Target, an Hcy-binding domain-containing protein from the Bacteroidota/Chlorobiota group (possibly a single domain of it): MTKIMSFNIFTFARKINRPLLLDGAMGSLLQQKGIKSEGELWTAKANLKNPEVVYDIHLSYIKAGADIITTNTFRTNPVAVNSQSKIKFEKLVKASVQLAKDAAKGQNVLIAGSNAPAEDCYQVERRISKKELERNHKRHIDELTKNECDFVLNETQSHFDEIKIICDYCYSKNVPFVISLLVNEKLTLLSGENILEVLKYLLNRSPLCIGFNCITPKVFRKIFFKLNLDYNWGMYLNLGGGKYHDKKFNTSLSPINYAKIITNYLNERPSFVGGCCGSNPNHIKKLRQVLDGKLNN

Starting design, a 73-residue minibinder: MKLEEIKFLTKMLDILNKIVWSNFKAFKKNADPDDKIAEKIMEAYFEIFDKFDELRQELEKEEEEEEEKEKKE

Predicted complex (target, then binder):
Amino acid sequence: MTKIMSFNIFTFARKINRPLLLDGAMGSLLQQKGIKSEGELWTAKANLKNPEVVYDIHLSYIKAGADIITTNTFRTNPVAVNSQSKIKFEKLVKASVQLAKDAAKGQNVLIAGSNAPAEDCYQVERRISKKELERNHKRHIDELTKNECDFVLNETQSHFDEIKIICDYCYSKNVPFVISLLVNEKLTLLSGENILEVLKYLLNRSPLCIGFNCITPKVFRKIFFKLNLDYNWGMYLNLGGGKYHDKKFNTSLSPINYAKIITNYLNERPSFVGGCCGSNPNHIKKLRQVLDGKLNN
Amino acid sequence: MKLEEIKFLTKMLDILNKIVWSNFKAFKKNADPDDKIAEKIMEAYFEIFDKFDELRQELEKEEEEEEEKEKKE
């Protein structure tokens, strides 16, 4: 573990100017395949109830050319699971990581262990105590690590106290991690802090990479104007138009149009790119073609 | 519209997008992000890119429809 931590694949990707390709959405694909959202758990129970569908989605992203696949653990954290189910969160995490590992067997693919906000990722107000928040992330990160994810992807994070808990813990325990932020167009977290100060903090905690996700290309374009991207960074953006995304099916970006948008940023040397909500293996396949230099307009 | 015309317009839009994006990056590098006029100019860039995104989607839809027509012939 310690010797593996001395090598940072995201630094290498940036150095050779070839971003790693993160997979796309899991939850929305599971729903498209008929798996129902179950409150705070979303689609996490599919890890046990429909393991073959989770596995097939992982395999589809690998076949599309993903360099990294993400475990179905966005909503397997203790806070989410304990509020909705008697199933132990450890069981959901173990099943998810094993399905990703099985899909990646014999492939040159990394496994990112998803660790999302303890409560709903769009929630502004905190309803759990600081002690519960700390216990939630420590236990979830420990379980992801115990099951041998290659790194923890702390994604969709938008509360600075929560980010500190996560990053301080990963740093103190030598857990390899990425931290990915949900930021509004005013450059603030949901908790209100300006991300420029958040970035100063993050750079002192040795993340493998700093990401931006759960935002649309329109929003990212606006925050890009005020960012200096002189560190390991990456992005995986939501497909579709703002507030109407869930209400209108035809607002989703096509694979080729999403890829063209991402191409605008390739000269900024991202360490990784991928897709977030609304993406599917076709989006990842087209991105792979762009990264390999095979996309012709 | 014929497929050749759709593909030409798509290519011209892609070229225009590259030019405007390059100009946008130069502006980002040199502009004071706190200046009120610079912010208005940046909003103009955002509106232009929004329009490019809309037109690109429209052209893609036209291309798909024309390809379907040609397969049926």

The site on the target combines the aromatic rings of Phe224, Phe225 and Tyr265 with the positive charges of Lys218, Arg221, Lys222, Lys226 and Lys260. The binder meets it with two helices joined by a loop. Residues numbered above 200 always belong to the target, and the rest to the binder. Nothing here is measured experimentally; structures and binding effects alike are computational predictions. Each variant is compared with the parent sequence, meaning the best design so far.

Would glutamate in place of Lys28, with glutamine in place of Phe46, make the binder better? Probably not; it looks far worse, with no reliable bound structure predicted. In the parent sequence, Lys28 on the first helix lies against target Phe224 and Phe225 and hydrogen-bonds to the Leu227 backbone, while Phe46 on the second rests on Arg221 and Lys222. Glutamate cannot donate that hydrogen bond and glutamine offers less nonpolar surface, so either edit could be responsible.

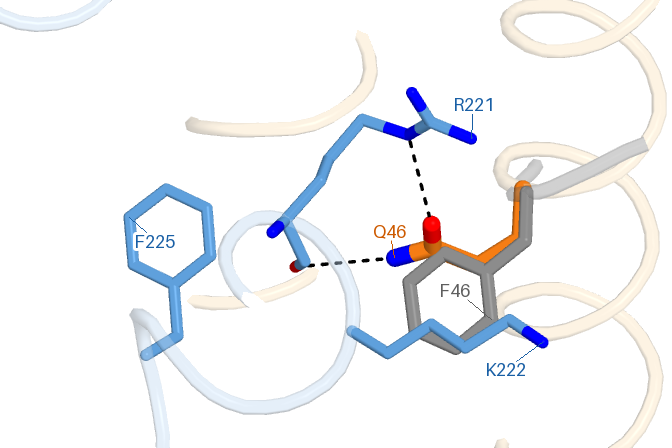
Glutamine in place of Phe46 near target Arg221, Lys222 and Phe225, with the old side chain gray, the new one orange and target residues blue. Dashes in these pictures mark polar contacts in a single prediction; the description keeps to bonds found in a majority of the models.

Asparagine in place of Asp14 and tyrosine in place of Phe24: keep or toss? Toss; predicted binding worsens greatly, and the binder's placement becomes uncertain. Both positions are on the first helix. Asparagine removes the charge that pairs with target Lys260, and tyrosine adds a hydroxyl to a ring nestled against Phe224 and Phe225. Either change may be costly.

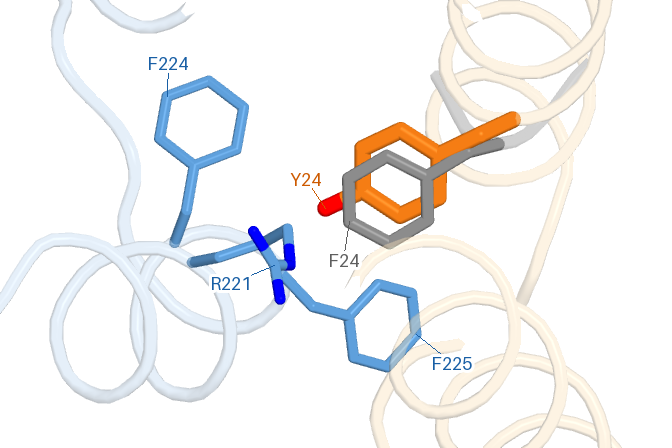
Tyrosine in place of Phe24, beside target Arg221, Phe224 and Phe225.

Does tyrosine in place of Lys28, with methionine in place of Glu43, favour binding or disfavour it? It strongly disfavours it in the prediction, which yields no dependable complex. Glu43, on the second helix, has no stable target contact at this stage. Suspicion therefore falls on swapping the flexible, backbone-binding Lys28 for a bulky ring, although that edit is not tested alone.

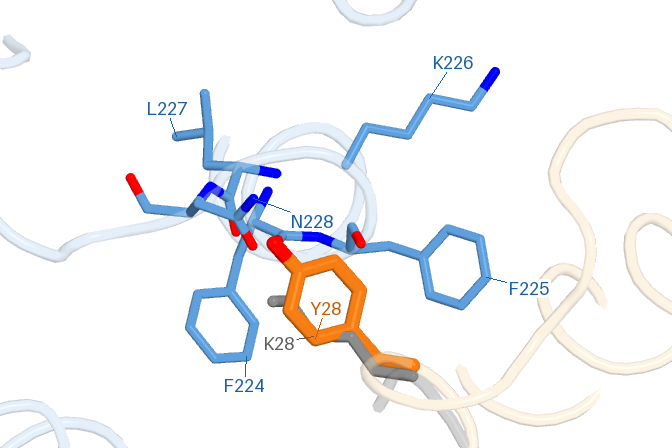
Tyrosine in place of Lys28, overlaid on the parent structure with target Phe224, Phe225, Lys226, Leu227 and Asn228.

Does the variant with arginine in place of Lys7 and isoleucine in place of Phe46 retain less affinity than the parent sequence? No, it is predicted to hold far more, and both edits carry forward. Position 7, on the first helix, makes no lasting target contact with either side chain. Ile46 keeps the contacts with target Arg221 and Lys222 and adds Lys218, suggesting that a compact, branched group fits well among their hydrocarbon stems.

Elsewhere, binder Glu43 gains a salt bridge to Lys222, Lys28 a hydrogen bond to the Phe224 backbone, and Asp53 a backbone hydrogen bond to Asn257. Trp21 loses touch with Arg221, and Glu60 its hydrogen bond to Asn257. Ile46 is the likelier cause of the gain, but Arg7 cannot be excluded.

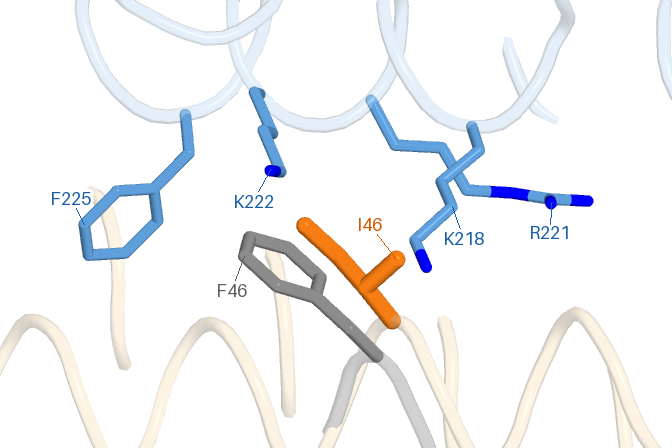
Isoleucine in place of Phe46, among target Lys218, Arg221, Lys222 and Phe225.

Would leucine in place of Asp50 improve the binder? Probably not; it looks far worse, and no convincing bound arrangement emerges. Asp50, on the second helix, forms a salt bridge with target Arg221. Leucine is similar in shape but uncharged, which suggests that this positive patch needs a countercharge.

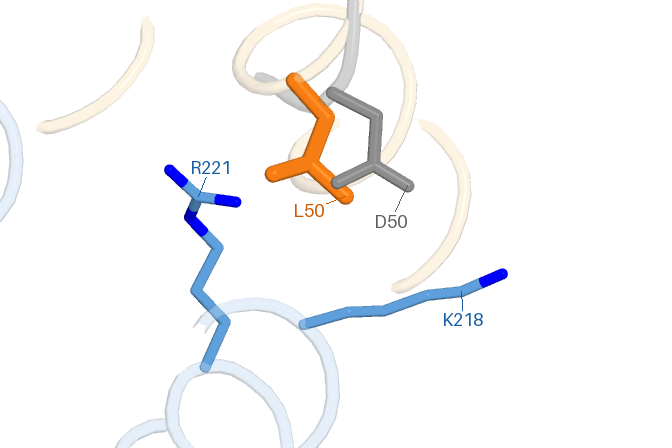
Leucine in place of Asp50, overlaid on the parent structure with target Lys218 and Arg221.

Lysine in place of Ile46: keep or toss, binding-wise? Toss; computed binding falls sharply, leaving no trustworthy complex. Ile46 sits among target Lys218, Arg221 and Lys222, where another positive charge is presumably repelled.

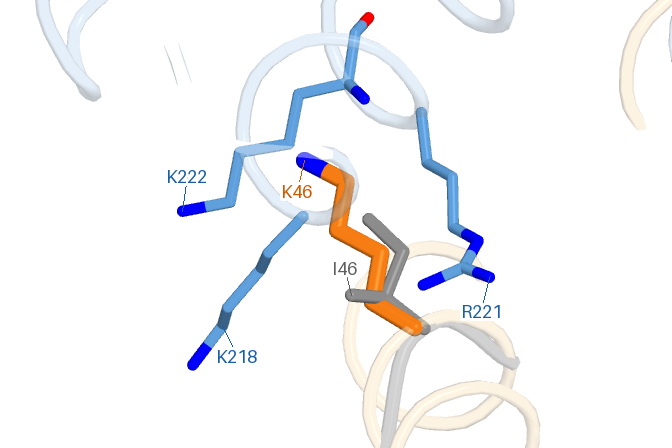
Lysine in place of Ile46, overlaid on the parent structure with target Lys218, Arg221 and Lys222.

Does glycine in place of Ala31 help binding or hinder it? It is predicted to hinder it. Ala31, in the binder's loop, only grazes target Phe225, and glycine gives up even that. Binder Glu39 gains a salt bridge to Lys226, while Asp14 stops packing against Lys260. These small shifts do not clearly explain the result; a floppier loop may contribute.

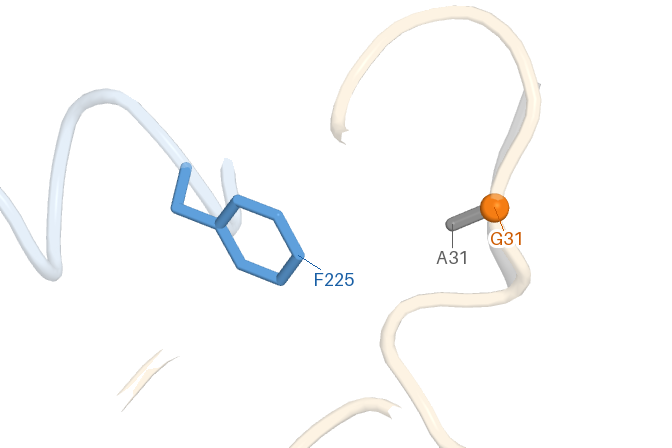
Glycine in place of Ala31, near target Phe225.

Does the variant with tyrosine in place of Trp21 and glutamine in place of Lys28 retain less affinity than the parent sequence? Yes, far less is expected, and the binder finds no well-defined position. Trp21, on the first helix, spans target Phe224, Asn264 and Tyr265 and hydrogen-bonds to the Asn264 backbone. Tyrosine has a smaller ring and a differently placed donor, and glutamine is shorter than lysine, so both edits could disturb packing and backbone bonding.

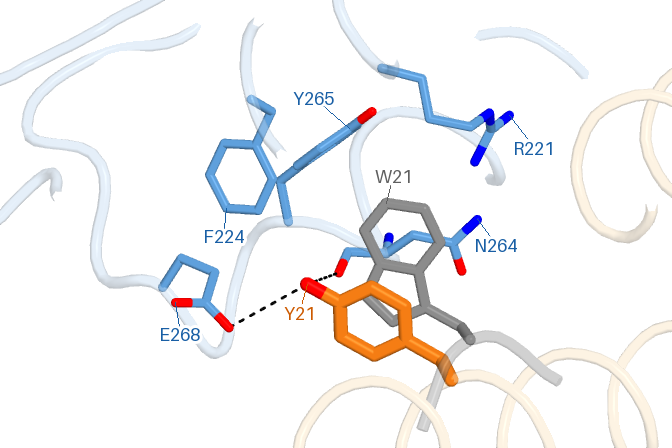
Tyrosine in place of Trp21, with target Arg221, Phe224, Asn264, Tyr265 and Glu268.

Would tyrosine in place of Arg56 make the binder better? Probably, yes; predicted binding improves, and the edit joins the parent sequence. Arg56, on the second helix, hydrogen-bonds to target Asn257 and lies against it and Lys260, bringing like charges together. Tyrosine keeps the Lys260 contact without the charge. Relief of repulsion plausibly outweighs the hydrogen bonds lost here and at binder Asn17 and Asp53, while Glu60 regains its bond to Asn257.

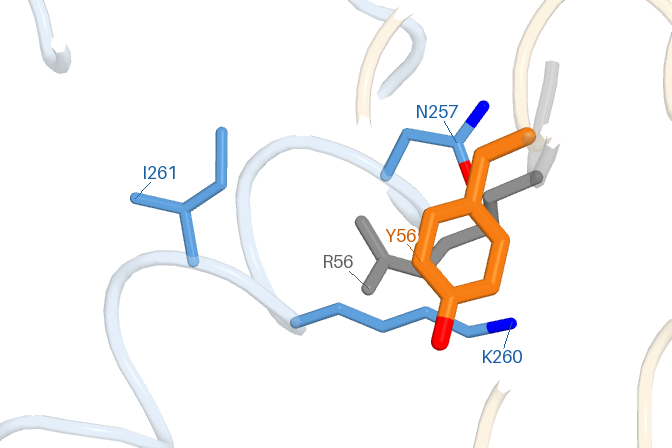
Tyrosine in place of Arg56, beside target Asn257, Lys260 and Ile261.

Leucine in place of Lys28 and methionine in place of Glu43: keep or toss? Toss; modelled binding is much poorer, with no credible docking. Leucine could in principle lie against target Phe224 and Phe225, but its side chain cannot reproduce the hydrogen bonds from Lys28 to the Phe224 and Leu227 backbone. Methionine also removes the salt bridge that Glu43 now makes with Lys222, so the cause remains ambiguous.

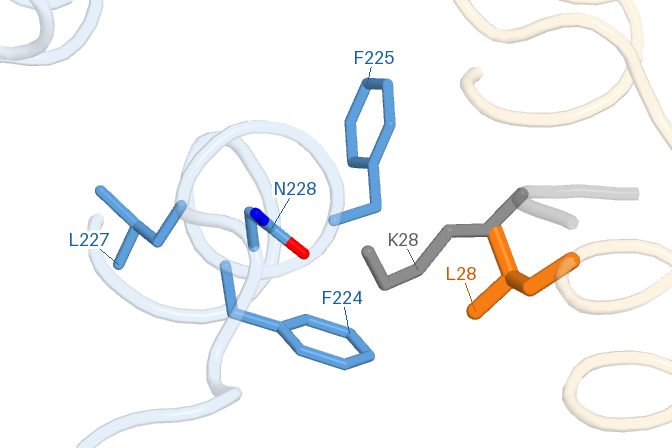
Leucine in place of Lys28, with target Phe224, Phe225, Leu227 and Asn228.

Does leucine in place of Phe49 favour binding or disfavour it? Neither, it seems from the prediction, so Phe49 stays. Both side chains reach from the second helix to rest on target Arg221, and binder Asp53 picks up a contact with Ile261. Nonpolar bulk appears sufficient here, with or without a ring.

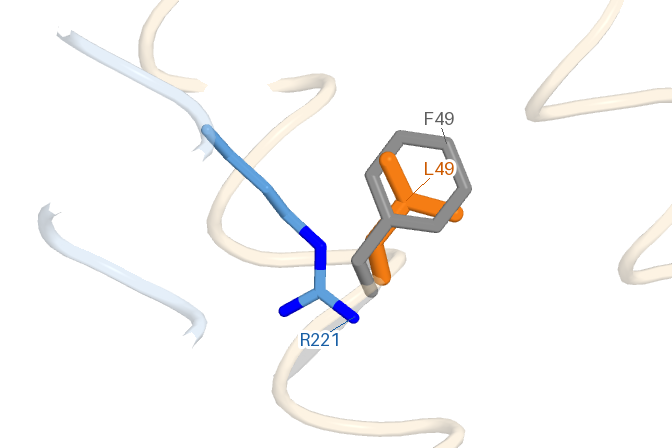
Leucine in place of Phe49, next to target Arg221.

With phenylalanine in place of Ile46 and histidine in place of Tyr56, does the binder retain less affinity than the parent sequence? Yes, it is computed to retain less. Phe46 keeps target Arg221 and Lys222 but trades Lys218 for Phe225. His56 merely brushes Asn257 and Lys260, and binder Lys28 and Pro33 lose backbone hydrogen bonds with Phe224 and Lys226, respectively. This fits a preference for isoleucine at position 46, though looser packing at 56 could also explain it.

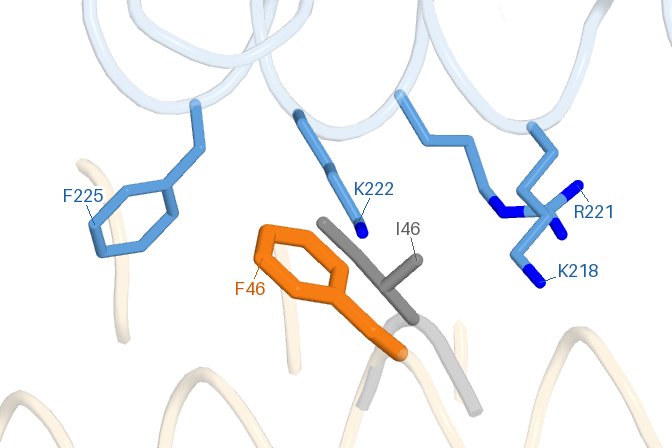
Phenylalanine in place of Ile46, among target Lys218, Arg221, Lys222 and Phe225.

Would glutamate in place of Asp14, with histidine in place of Trp21, make the binder better? Probably not; it looks worse in the prediction. Glu14 preserves the salt bridge to target Lys260 and adds packing against it. His21 still bonds to the Asn264 backbone and touches Tyr265, but no longer reaches Phe224. The smaller ring is the more evident suspect, although the edits are not separated.

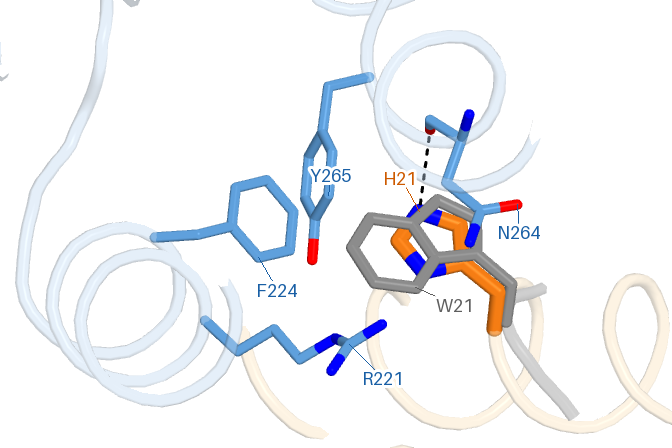
Histidine in place of Trp21, with target Arg221, Phe224, Asn264 and Tyr265.

Tyrosine in place of Asp14 and lysine in place of Trp21: keep or toss? Toss; binding is expected to worsen severely, and no bound geometry is predicted with confidence. The first edit removes the acid paired with target Lys260. The second replaces the broad ring against Phe224 and Tyr265 with a thin, charged chain, likely a poor match for aromatic neighbours.

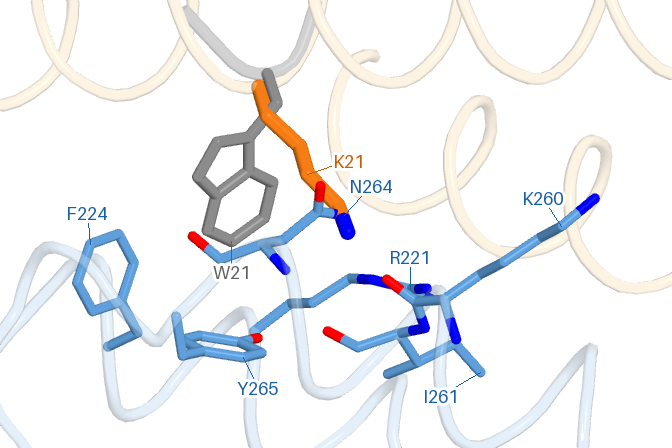
Lysine in place of Trp21, overlaid on the parent structure with target Arg221, Phe224, Lys260, Ile261, Asn264 and Tyr265.

Does aspartate in place of Glu47 favour binding or disfavour it? Neither; predicted binding is about the same, and Glu47 stays. This second-helix position makes no persistent target contact with either acid, so shortening it seems to matter little.

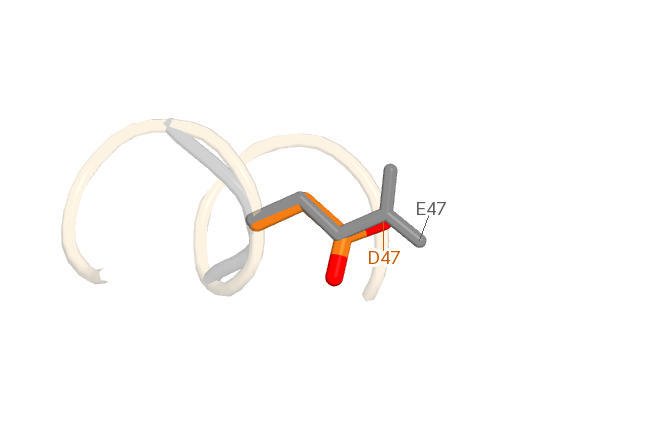
Aspartate in place of Glu47, with no target residue close enough to be drawn.

Does the variant with tryptophan in place of both Met42 and Tyr56 retain less affinity than the parent sequence? Yes, its predicted affinity is lower. Met42, on the second helix, touches target Phe225; Trp42 adds Phe224 and a hydrogen bond to the Arg221 backbone. Trp56 reaches Asn257 as well as Lys260. Despite these and other gains, binder Phe24 leaves Phe225, Glu43 loses its salt bridge and Pro33 loses its bond to Lys226. The larger rings may win their contacts by displacing more useful ones.

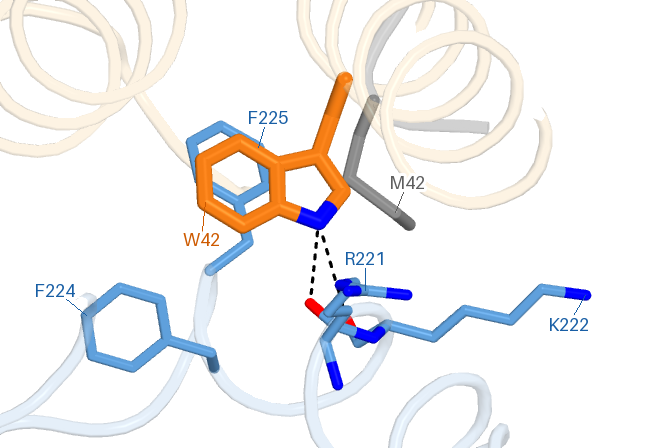
Tryptophan in place of Met42, with target Arg221, Lys222, Phe224 and Phe225.

Would valine in place of Lys25, with leucine in place of Ile41, make the binder better? Probably, yes; modelled binding improves, and both edits are kept. Val25, on the first helix, maintains contact with target Phe224 but gives up the lysine's salt bridge to Glu268. Position 41, on the second helix, has no regular target contact before or after. Binder Asn17 regains its hydrogen bond to Asn264 and Trp21 its contact with Arg221, while Lys28 loses its bond to the Phe224 backbone. The helices may settle more favourably, but the contacts do not show which edit is responsible.

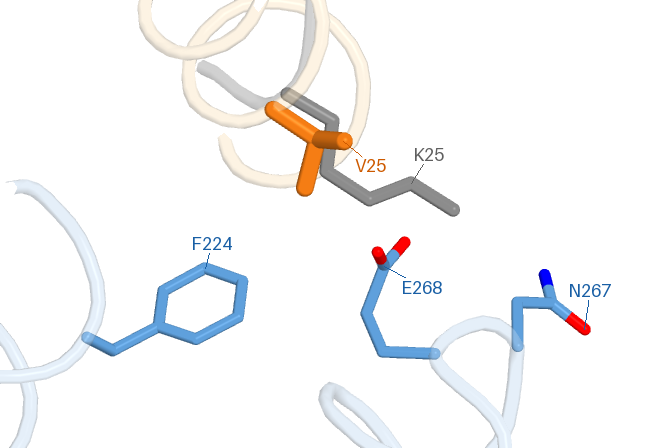
Valine in place of Lys25, near target Phe224, Asn267 and Glu268.

The best design overall carries Arg7, Val25, Leu41, Ile46 and Tyr56. Its interface is confidently modelled, and it is predicted to bind far better than the starting design.

Its sequence: MKLEEIRFLTKMLDILNKIVWSNFVAFKKNADPDDKIAEKLMEAYIEIFDKFDELYQELEKEEEEEEEKEKKE

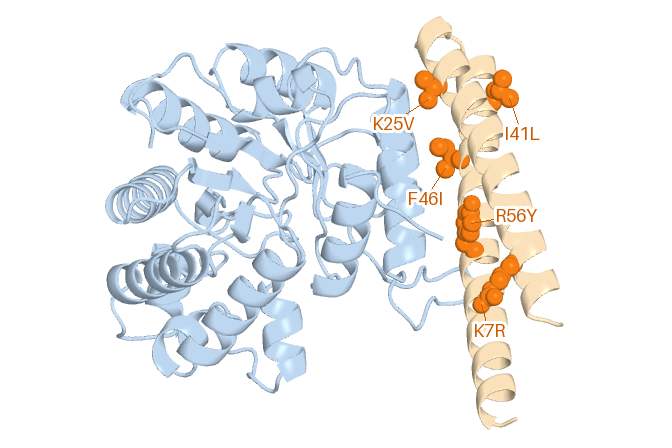
The whole final complex, with the target pale blue, the binder pale orange and side chains that differ from the start as orange spheres.

Against this target, the predictions favour a first helix that covers the aromatic patch of Phe224, Phe225 and Tyr265. That means a broad tryptophan at position 21, nonpolar side chains at 24, 25 and 27, and lysine at 28. Trp21 and Lys28 both combine packing with hydrogen bonding to the target backbone, and every variant replacing either fares worse, though always alongside another edit.

Facing the target's positive residues, the predictions favour a mix of acids and uncharged packing groups. Asp50 has the most direct support among the acids, with Asp14, Glu43 and Asp53 also forming salt bridges. Isoleucine suits position 46, phenylalanine or leucine serves at 49, and tyrosine suits 56 beside target Lys260. The predictions argue against positive charge at 46 or 56, removing the acid at 50, and glycine at 31. More tentatively, they discourage shrinking Trp21 or enlarging positions 42 and 56 together.